Mutating a helical minibinder against Hsp15

The target is the ribosome-associated heat shock protein Hsp15 from Alphaproteobacteria, used here with the sequence: MRLDKFLWFVRLAATRSVAQAIAQSGHVRIDGRAVDRAHAIVRIGNVLSMPLHGRVRIIRIEAIPTRRGPAPEARSCYDDLSPVDGMPPPP

The starting design is a minibinder of 69 residues: SIYEEIYEEAKRTGSYELVQIGFDMGWDEYDRVKEEGGEDAEEVLEYLDSMEEKFNALQYELDEEMAQQ

Structure prediction before any mutation:
């Protein structure tokens, strides 16, 4: 699935515009590899790191959504691995 | 517009599938307009954003209905 569509489908990005901006920002990593293309591909088991709301979010993909479903369904598609303590904003 | 027709039918029938069709069509046109650009691109993107908002609101309503079971 495309990185930008994934972010939107799982409700980590509220709009298509935001999802594409995050994916093209140059601040997303997939399994530690930096990406800057909205059309980058994600799959189950990938670990994504990205800045969201001034914090670094780290997630592991558990499922590829087949639709933009209800929030609980969306949340079930990933596991949140983000640090719990005050992590500094990304540079 | 076709988006408005799909939206009204989804609202009338409560069809989650028609909402997904509206989202998919919106993504396809959004991508095309962003890559091609053009004189009217900003206006088209603003329209697609407004339709995204309507589909999102409808989806929220459908989600609440399903949660009541």
């Amino acid at each position: 699935m495309r990185l930008d569509k994934f972010l939107w489908f799982v409700r980590l990005a509220a709009t298509r515009s935001v999802a594409q901006a995050i994916a093209q920002s140059g601040h997303v990593r997939i399994d530690g590899r930096a990406v800057d293309r909205a059309h980058a591909i994600v799959r189950i088991g990938n670990v994504l790191s990205m800045p969201l709301h001034g914090r670094v979010r780290i997630i592991r993909i558990e499922a590829i959504p087949t639709r933009r479903g209800p929030a609980p369904e969306a949340r079930s598609c990933y596991d949140d691995l983000s640090p719990v303590d005050g992590m500094p904003p990304p540079p | 517009s076709i988006y408005e027709e799909i939206y009204e039918e989804a609202k009338r029938t409560g069809s989650y599938e028609l909402v997904q069709i509206g989202f998919d069509m919106g993504w396809d046109e959004y991508d095309r307009v962003k890559e091609e650009g053009g004189e009217d691109a900003e206006e088209v993107l603003e329209y697609l954003d407004s339709m995204e908002e309507k589909f999102n609101a409808l989806q929220y309503e459908l989600d609440e209905e399903m949660a009541q079971q």

The site on Hsp15 combines helices and loops. The helices supply D4, K5, W8, F9, R16, S17 and Q20, and the loops supply R2, R11, A14, T15 and the stretch R67, R68, G69 and P70. The surface is rich in arginine, whose side chain can form salt bridges, donate hydrogen bonds and pack against nonpolar groups. The binder faces it with its second and third helices.

Each candidate is compared with the parent sequence, meaning the best design up to that point. All structures, and every gain, loss or lack of change described here, are estimated by computation rather than measured.

The first candidate carries F23L, in the binder's second helix, where the phenylalanine rests against target W8. The mutation is predicted to be damaging. Leucine still touches W8, and binder D28 gains a salt bridge to target K5, but binder N56 and D63 lose their respective contacts with target R68 and P70. A broad aromatic ring probably fills this space better than a smaller, branched side chain.

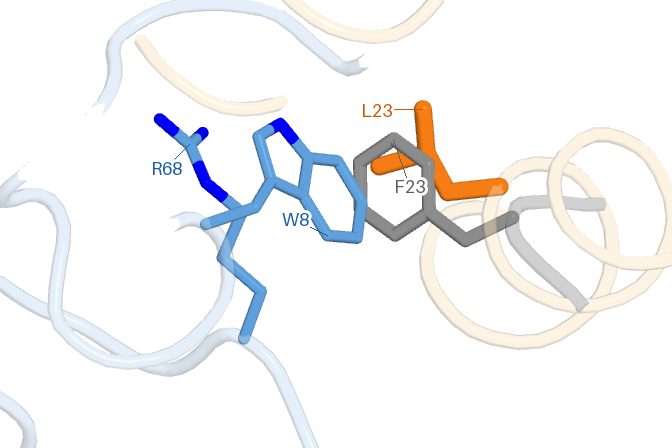
F23L is shown with target W8 and R68, with the old side chain in gray, the new one in orange and target residues in blue. In every panel, a dashed line is a polar contact in that particular model; the description keeps to bonds found in a majority of the models.

In the third helix, Q59N shortens a glutamine that hydrogen bonds to target R11 and to the backbone of target R68. This change is predicted to be damaging, and the model finds no reliable placement for the binder. There are thus no new contacts to interpret, although an amide held on a shorter side chain may simply fall short of its partners.

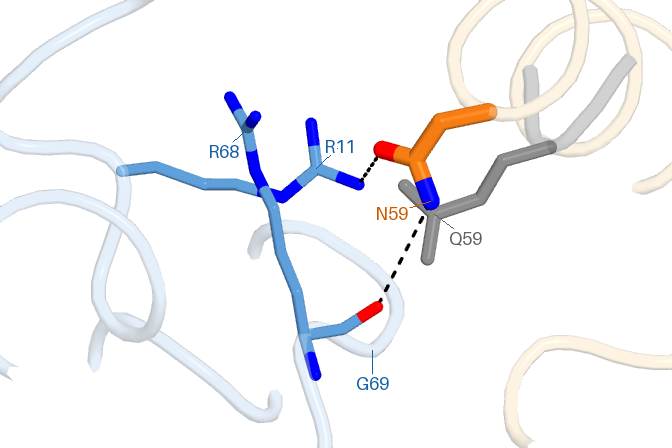
Q59N is shown with target R11, R68 and G69.

One turn farther along, binder D63 forms a salt bridge with target R11 and lies against target P70. Its mutation to proline, D63P, is predicted to be damaging. The bound arrangement is again uncertain. Proline removes the negative charge and lacks the backbone hydrogen used in helical bonding, and either loss could be responsible.

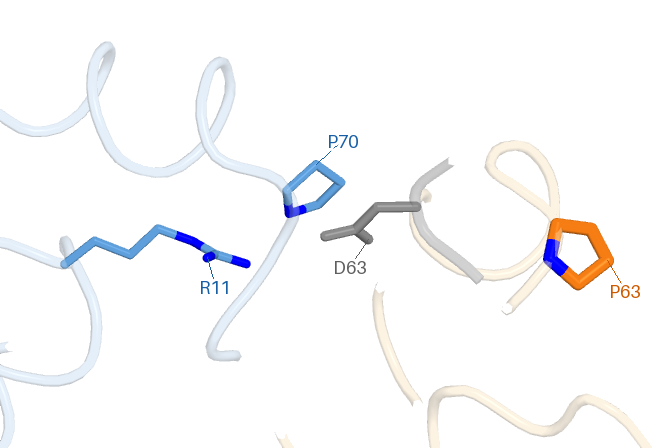
D63P is laid onto the earlier design's pose, beside target R11 and P70.

D63E lengthens the same acidic side chain, next to target R11 and P70, by one methylene group. It is predicted to be advantageous, and this candidate becomes the parent sequence. Glutamate keeps both contacts while the surroundings adjust: binder D31, K34 and Y60 gain polar contacts with target K5, Q20 and R11, respectively, and binder Y16, W27 and E52 each give up a contact. The extra reach may let the binder settle more comfortably while staying paired with R11.

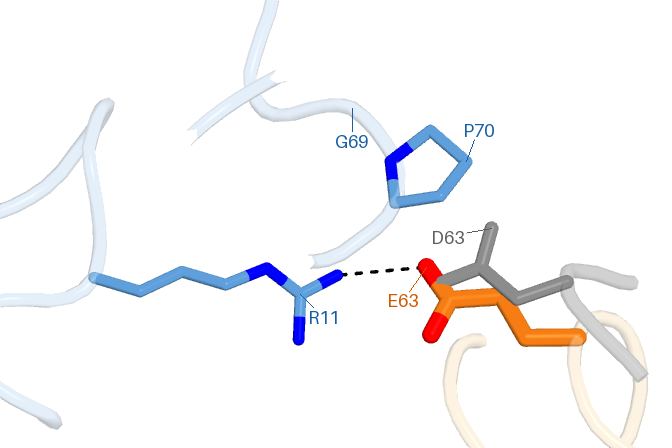
D63E appears alongside target R11, G69 and P70.

Y30D replaces a second-helix tyrosine, which in the parent sequence leans on target R16, with a small acidic residue. The mutation is predicted to be advantageous and is carried forward with D63E. Aspartate remains against R16, adds a salt bridge to it and hydrogen bonds to target Q20. Binder D49 also pairs with R16, while binder Y16 and W27 recover their packing on target R67 and Q20. The benefit could come from the new charge or from removing a bulky ring, and this candidate alone cannot separate the two.

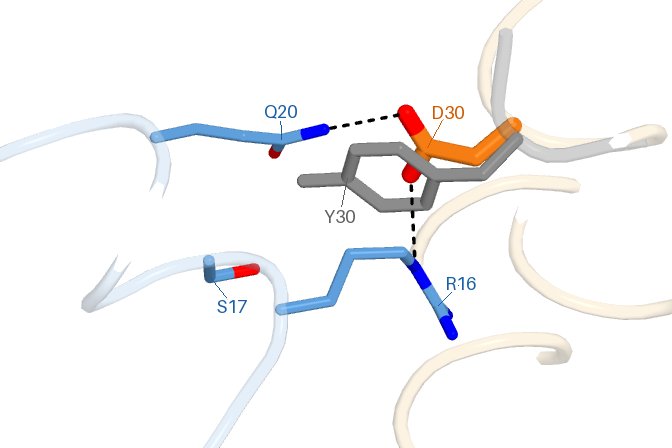
Y30D is shown with target R16, S17 and Q20.

Binder Q59 now hydrogen bonds to both the backbone and the side chain of target R68. Q59E gives it a negative charge with little change in shape, and is predicted to be strongly damaging. The glutamate forms salt bridges with target R11 and R68, but the backbone hydrogen bond disappears, as do a few contacts elsewhere. Glutamine can donate a hydrogen bond to a backbone carbonyl, whereas a carboxylate cannot, which may matter more here than complementary charge.

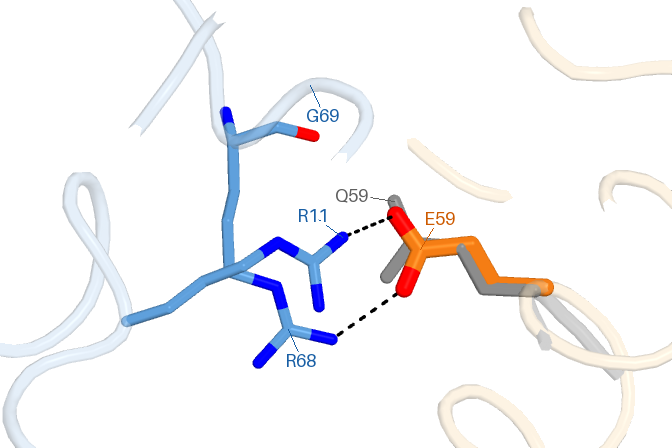
Q59E is drawn beside target R11, R68 and G69.

E52L places a nonpolar residue in the third helix. The original glutamate hydrogen bonds to target W8 and the backbone of target R16, packs against target T15 and R16, and forms a salt bridge with R16. The effect is predicted to be severely damaging. Leucine retains only the packing on R16, and binder K34 ends up near that arginine's like charge. The likely cause is that a hydrocarbon cannot replace a carboxylate serving several polar partners at once.

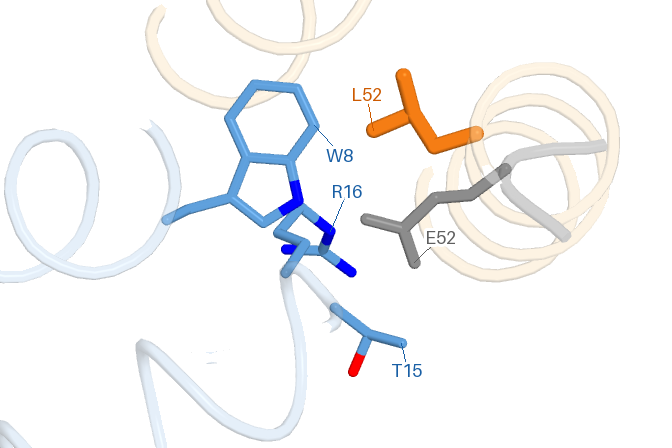
E52L is shown with target W8, T15 and R16.

Binder G26, in the second helix, only grazes target R16. G26W, which exchanges the smallest residue for the largest, is predicted to be highly damaging. The tryptophan does lie against R16, but its neighbor, binder W27, loses contact with target Q20. So small a change in contacts does not account for the size of the effect, though crowding where the helix approaches the target is plausible.

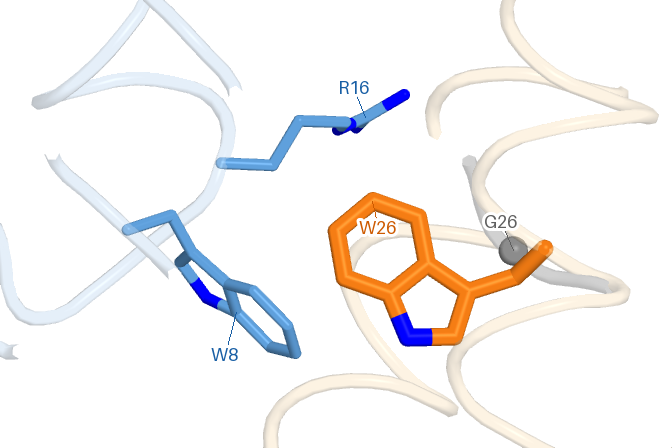
G26W appears next to target W8 and R16.

The next candidate carries E63Y, putting an aromatic ring in place of the glutamate that pairs with target R11 and touches target P70. It is predicted to be strongly damaging. Tyrosine hydrogen bonds to target R67 and covers target G69 and P70, but the salt bridge is gone. Together with the aspartate, glutamate and proline results, this suggests that position 63 needs an acid within easy reach of R11.

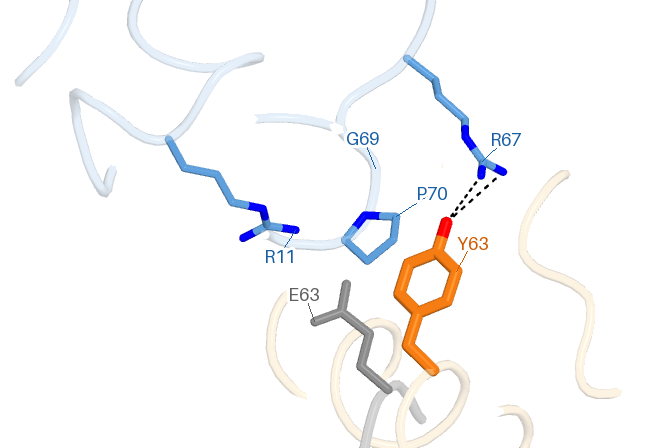
E63Y is shown with target R11, R67, G69 and P70.

Q59M exchanges the amide that hydrogen bonds to target R68 for a flexible, nonpolar side chain of similar size. This mutation is predicted to be very damaging. Methionine packs along R68, as binder F23 now does, but position 59 no longer hydrogen bonds to the target, and binder Y60 loses its bond to target R11. Packing appears to be a poor substitute for the amide's directional bonds.

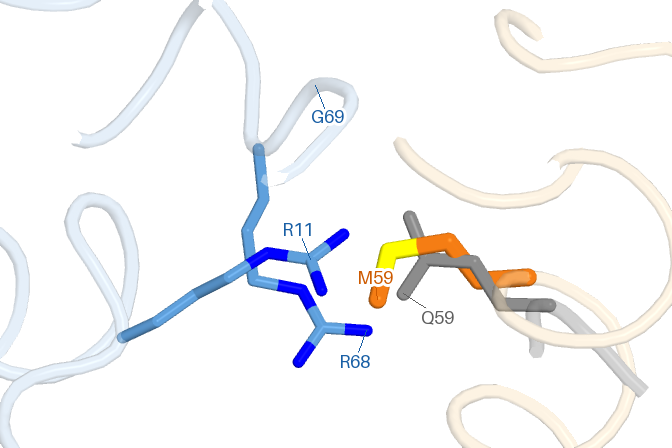
Q59M is drawn with target R11, R68 and G69.

The binder's own Q20, in the second helix, also hydrogen bonds to the backbone of target R68. Converting it to the acid, Q20E, is predicted to be severely damaging. The glutamate lies against target R67 and forms a salt bridge with it, while the backbone bond is lost, along with the bond from binder Y60 to target R11. As at position 59, a hydrogen bond to this loop's backbone seems to be worth more than an added charge pair.

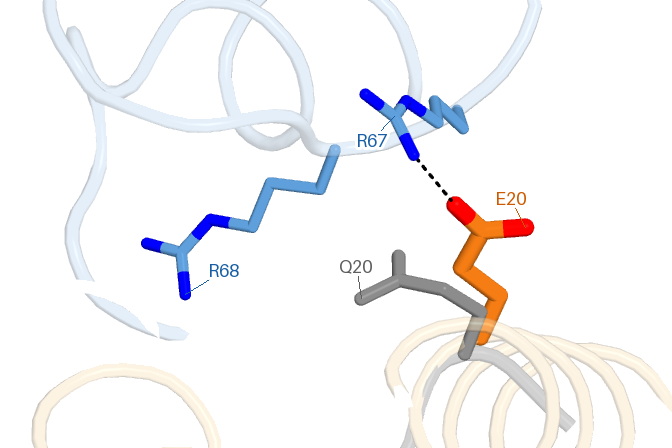
Binder mutation Q20E is shown with target R67 and R68.

N56L replaces a third-helix asparagine, hydrogen bonded to target R68, with a nonpolar residue of about the same size. The change is predicted to be advantageous, and it joins Y30D+D63E in the parent sequence. Both L56 and binder F23 now pack against R68, suggesting that they form a small hydrophobic surface for the arginine to rest on. The bond from binder Y60 to target R11 is lost here too, so its loss alone is unlikely to explain the earlier setbacks.

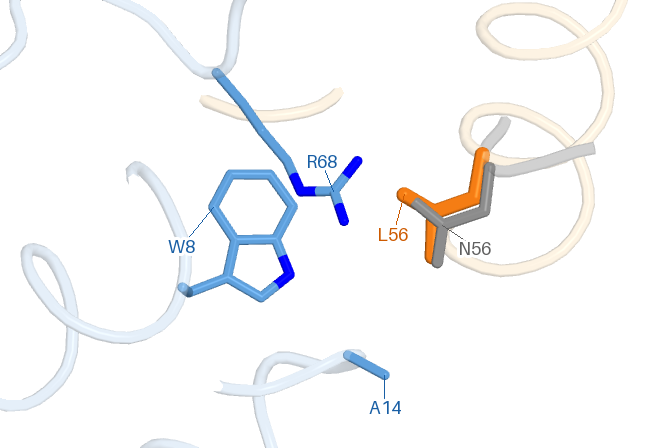
N56L appears with target W8, A14 and R68.

D30A removes the carboxylate that pairs with target R16 and hydrogen bonds to target Q20. It is predicted to be tolerated, with essentially no change, and the parent sequence keeps D30. Alanine still touches R16, but both polar contacts vanish, as does the salt bridge from binder E52 to R16. The earlier gain from Y30D may therefore owe more to removing tyrosine than to adding charge. Likewise, the value of E52 may lie mainly in its hydrogen bonds.

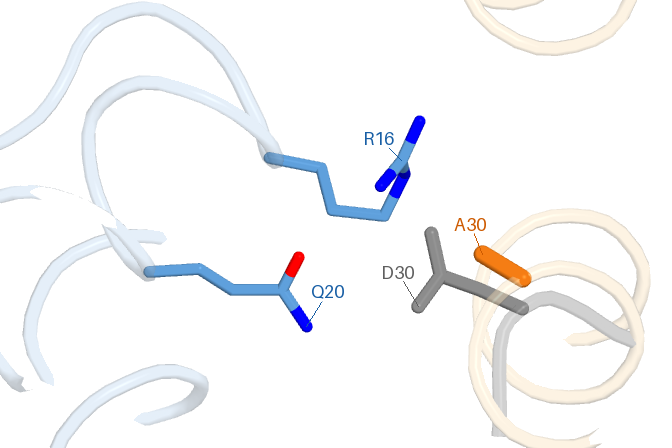
D30A is shown beside target R16 and Q20.

Binder F23 now contacts both W8 and R68 of the target. The candidate with F23I is predicted to suffer a strongly damaging effect. Isoleucine keeps the contact with W8 but no longer reaches R68. Since leucine also falls short of phenylalanine here, the size and flat shape of the ring probably matter beyond hydrophobicity alone.

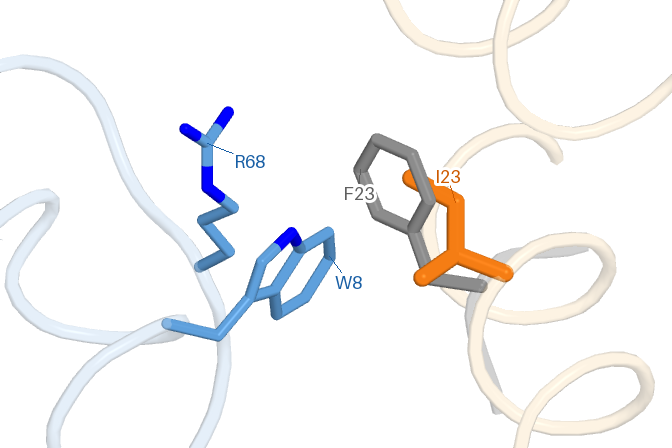
F23I is drawn with target W8 and R68.

Y16D introduces an acid in the second helix, where the tyrosine lies across target R67, G69 and P70. This mutation is predicted to be damaging. Aspartate forms a salt bridge with R67, and the backbone of binder L48 gains a hydrogen bond to target R16, but the ring's packing is lost. Broad coverage of the loop apparently serves better than a single charge pair.

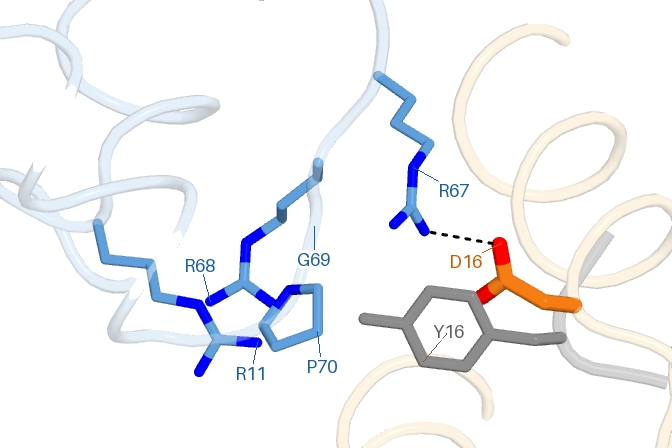
Y16D is shown with target R11, R67, R68, G69 and P70.

Binder W27, in the second helix, touches target D4, K5, W8, R16 and Q20. Its replacement in W27E is predicted to be severely damaging, and no dependable model of the complex emerges. The reason can only be inferred from the parent sequence: glutamate cannot cover the area of an indole ring, and it might bring a negative charge close to target D4.

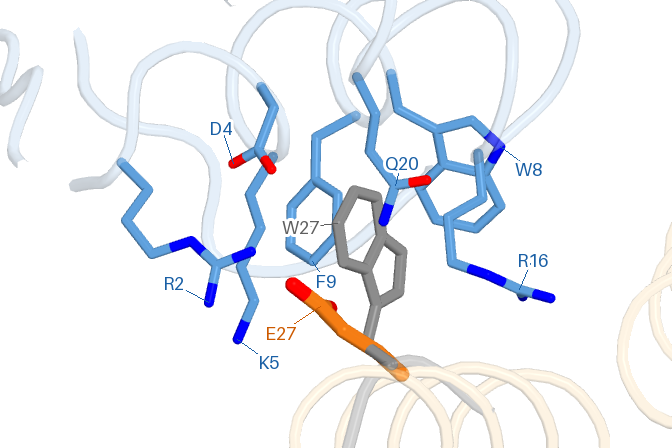
W27E is laid onto the earlier design's pose, among target R2, D4, K5, W8, F9, R16 and Q20.

Q59R substitutes a long, positive side chain for the glutamine bonded to target R68. It is predicted to be highly damaging. The new arginine touches target G69 but sits close to target R11 and R67, and binder Y16 loses its packing on the loop. Charge repulsion probably contributes, although the results with asparagine, glutamate and methionine point to a more general need for an amide of glutamine's length.

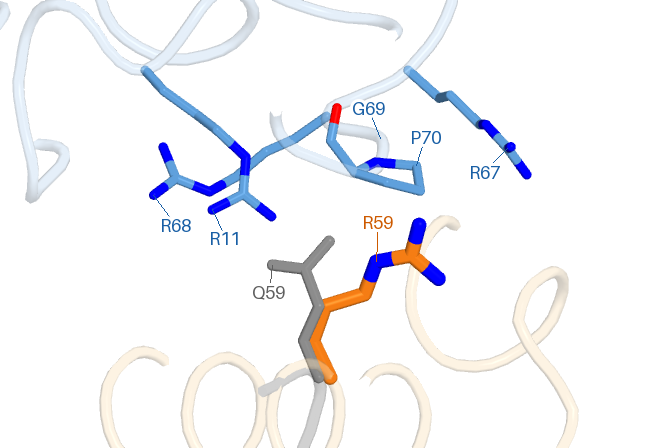
Q59R appears with target R11, R67, R68, G69 and P70.

The best design overall is Y30D+N56L+D63E. It is predicted to be far better than the starting design, and its interface is modelled with confidence. Its sequence is: SIYEEIYEEAKRTGSYELVQIGFDMGWDEDDRVKEEGGEDAEEVLEYLDSMEEKFLALQYELEEEMAQQ

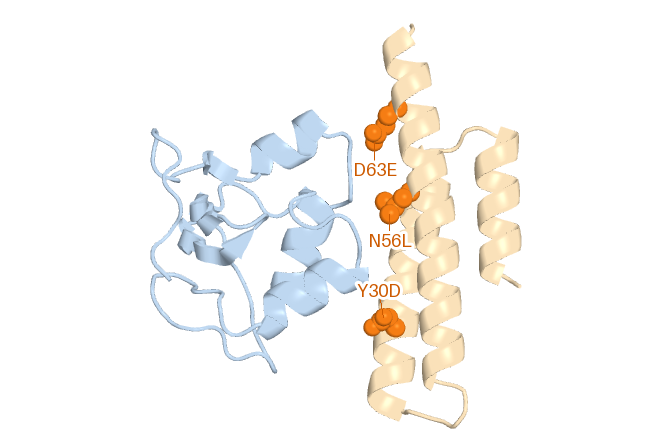
The whole final complex is shown with the target in pale blue, the binder in pale orange and the side chains that differ from the start as orange spheres.

The predictions favor a binder whose second helix presents three aromatic residues: Y16 over the target loop from R67 to P70, F23 against target W8 and R68, and W27 on the helical patch around target W8. They favor glutamine at binder positions 20 and 59, both bonded to the backbone of target R68, and leucine at position 56 to pack against that arginine. Glutamate is preferred at binder position 52, where it bonds to target W8 and the R16 backbone, and at position 63, where it pairs with target R11. At binder position 30, a small residue, either aspartate or alanine, appears sufficient.

The predictions argue against replacing those aromatic rings, and against giving the binder a bulky residue at 26, a nonpolar one at 52, a positive one at 59, or proline or tyrosine at 63. Although the site is rich in arginine, an added acid is not expected to help when its salt bridge costs a backbone hydrogen bond or a well-packed ring.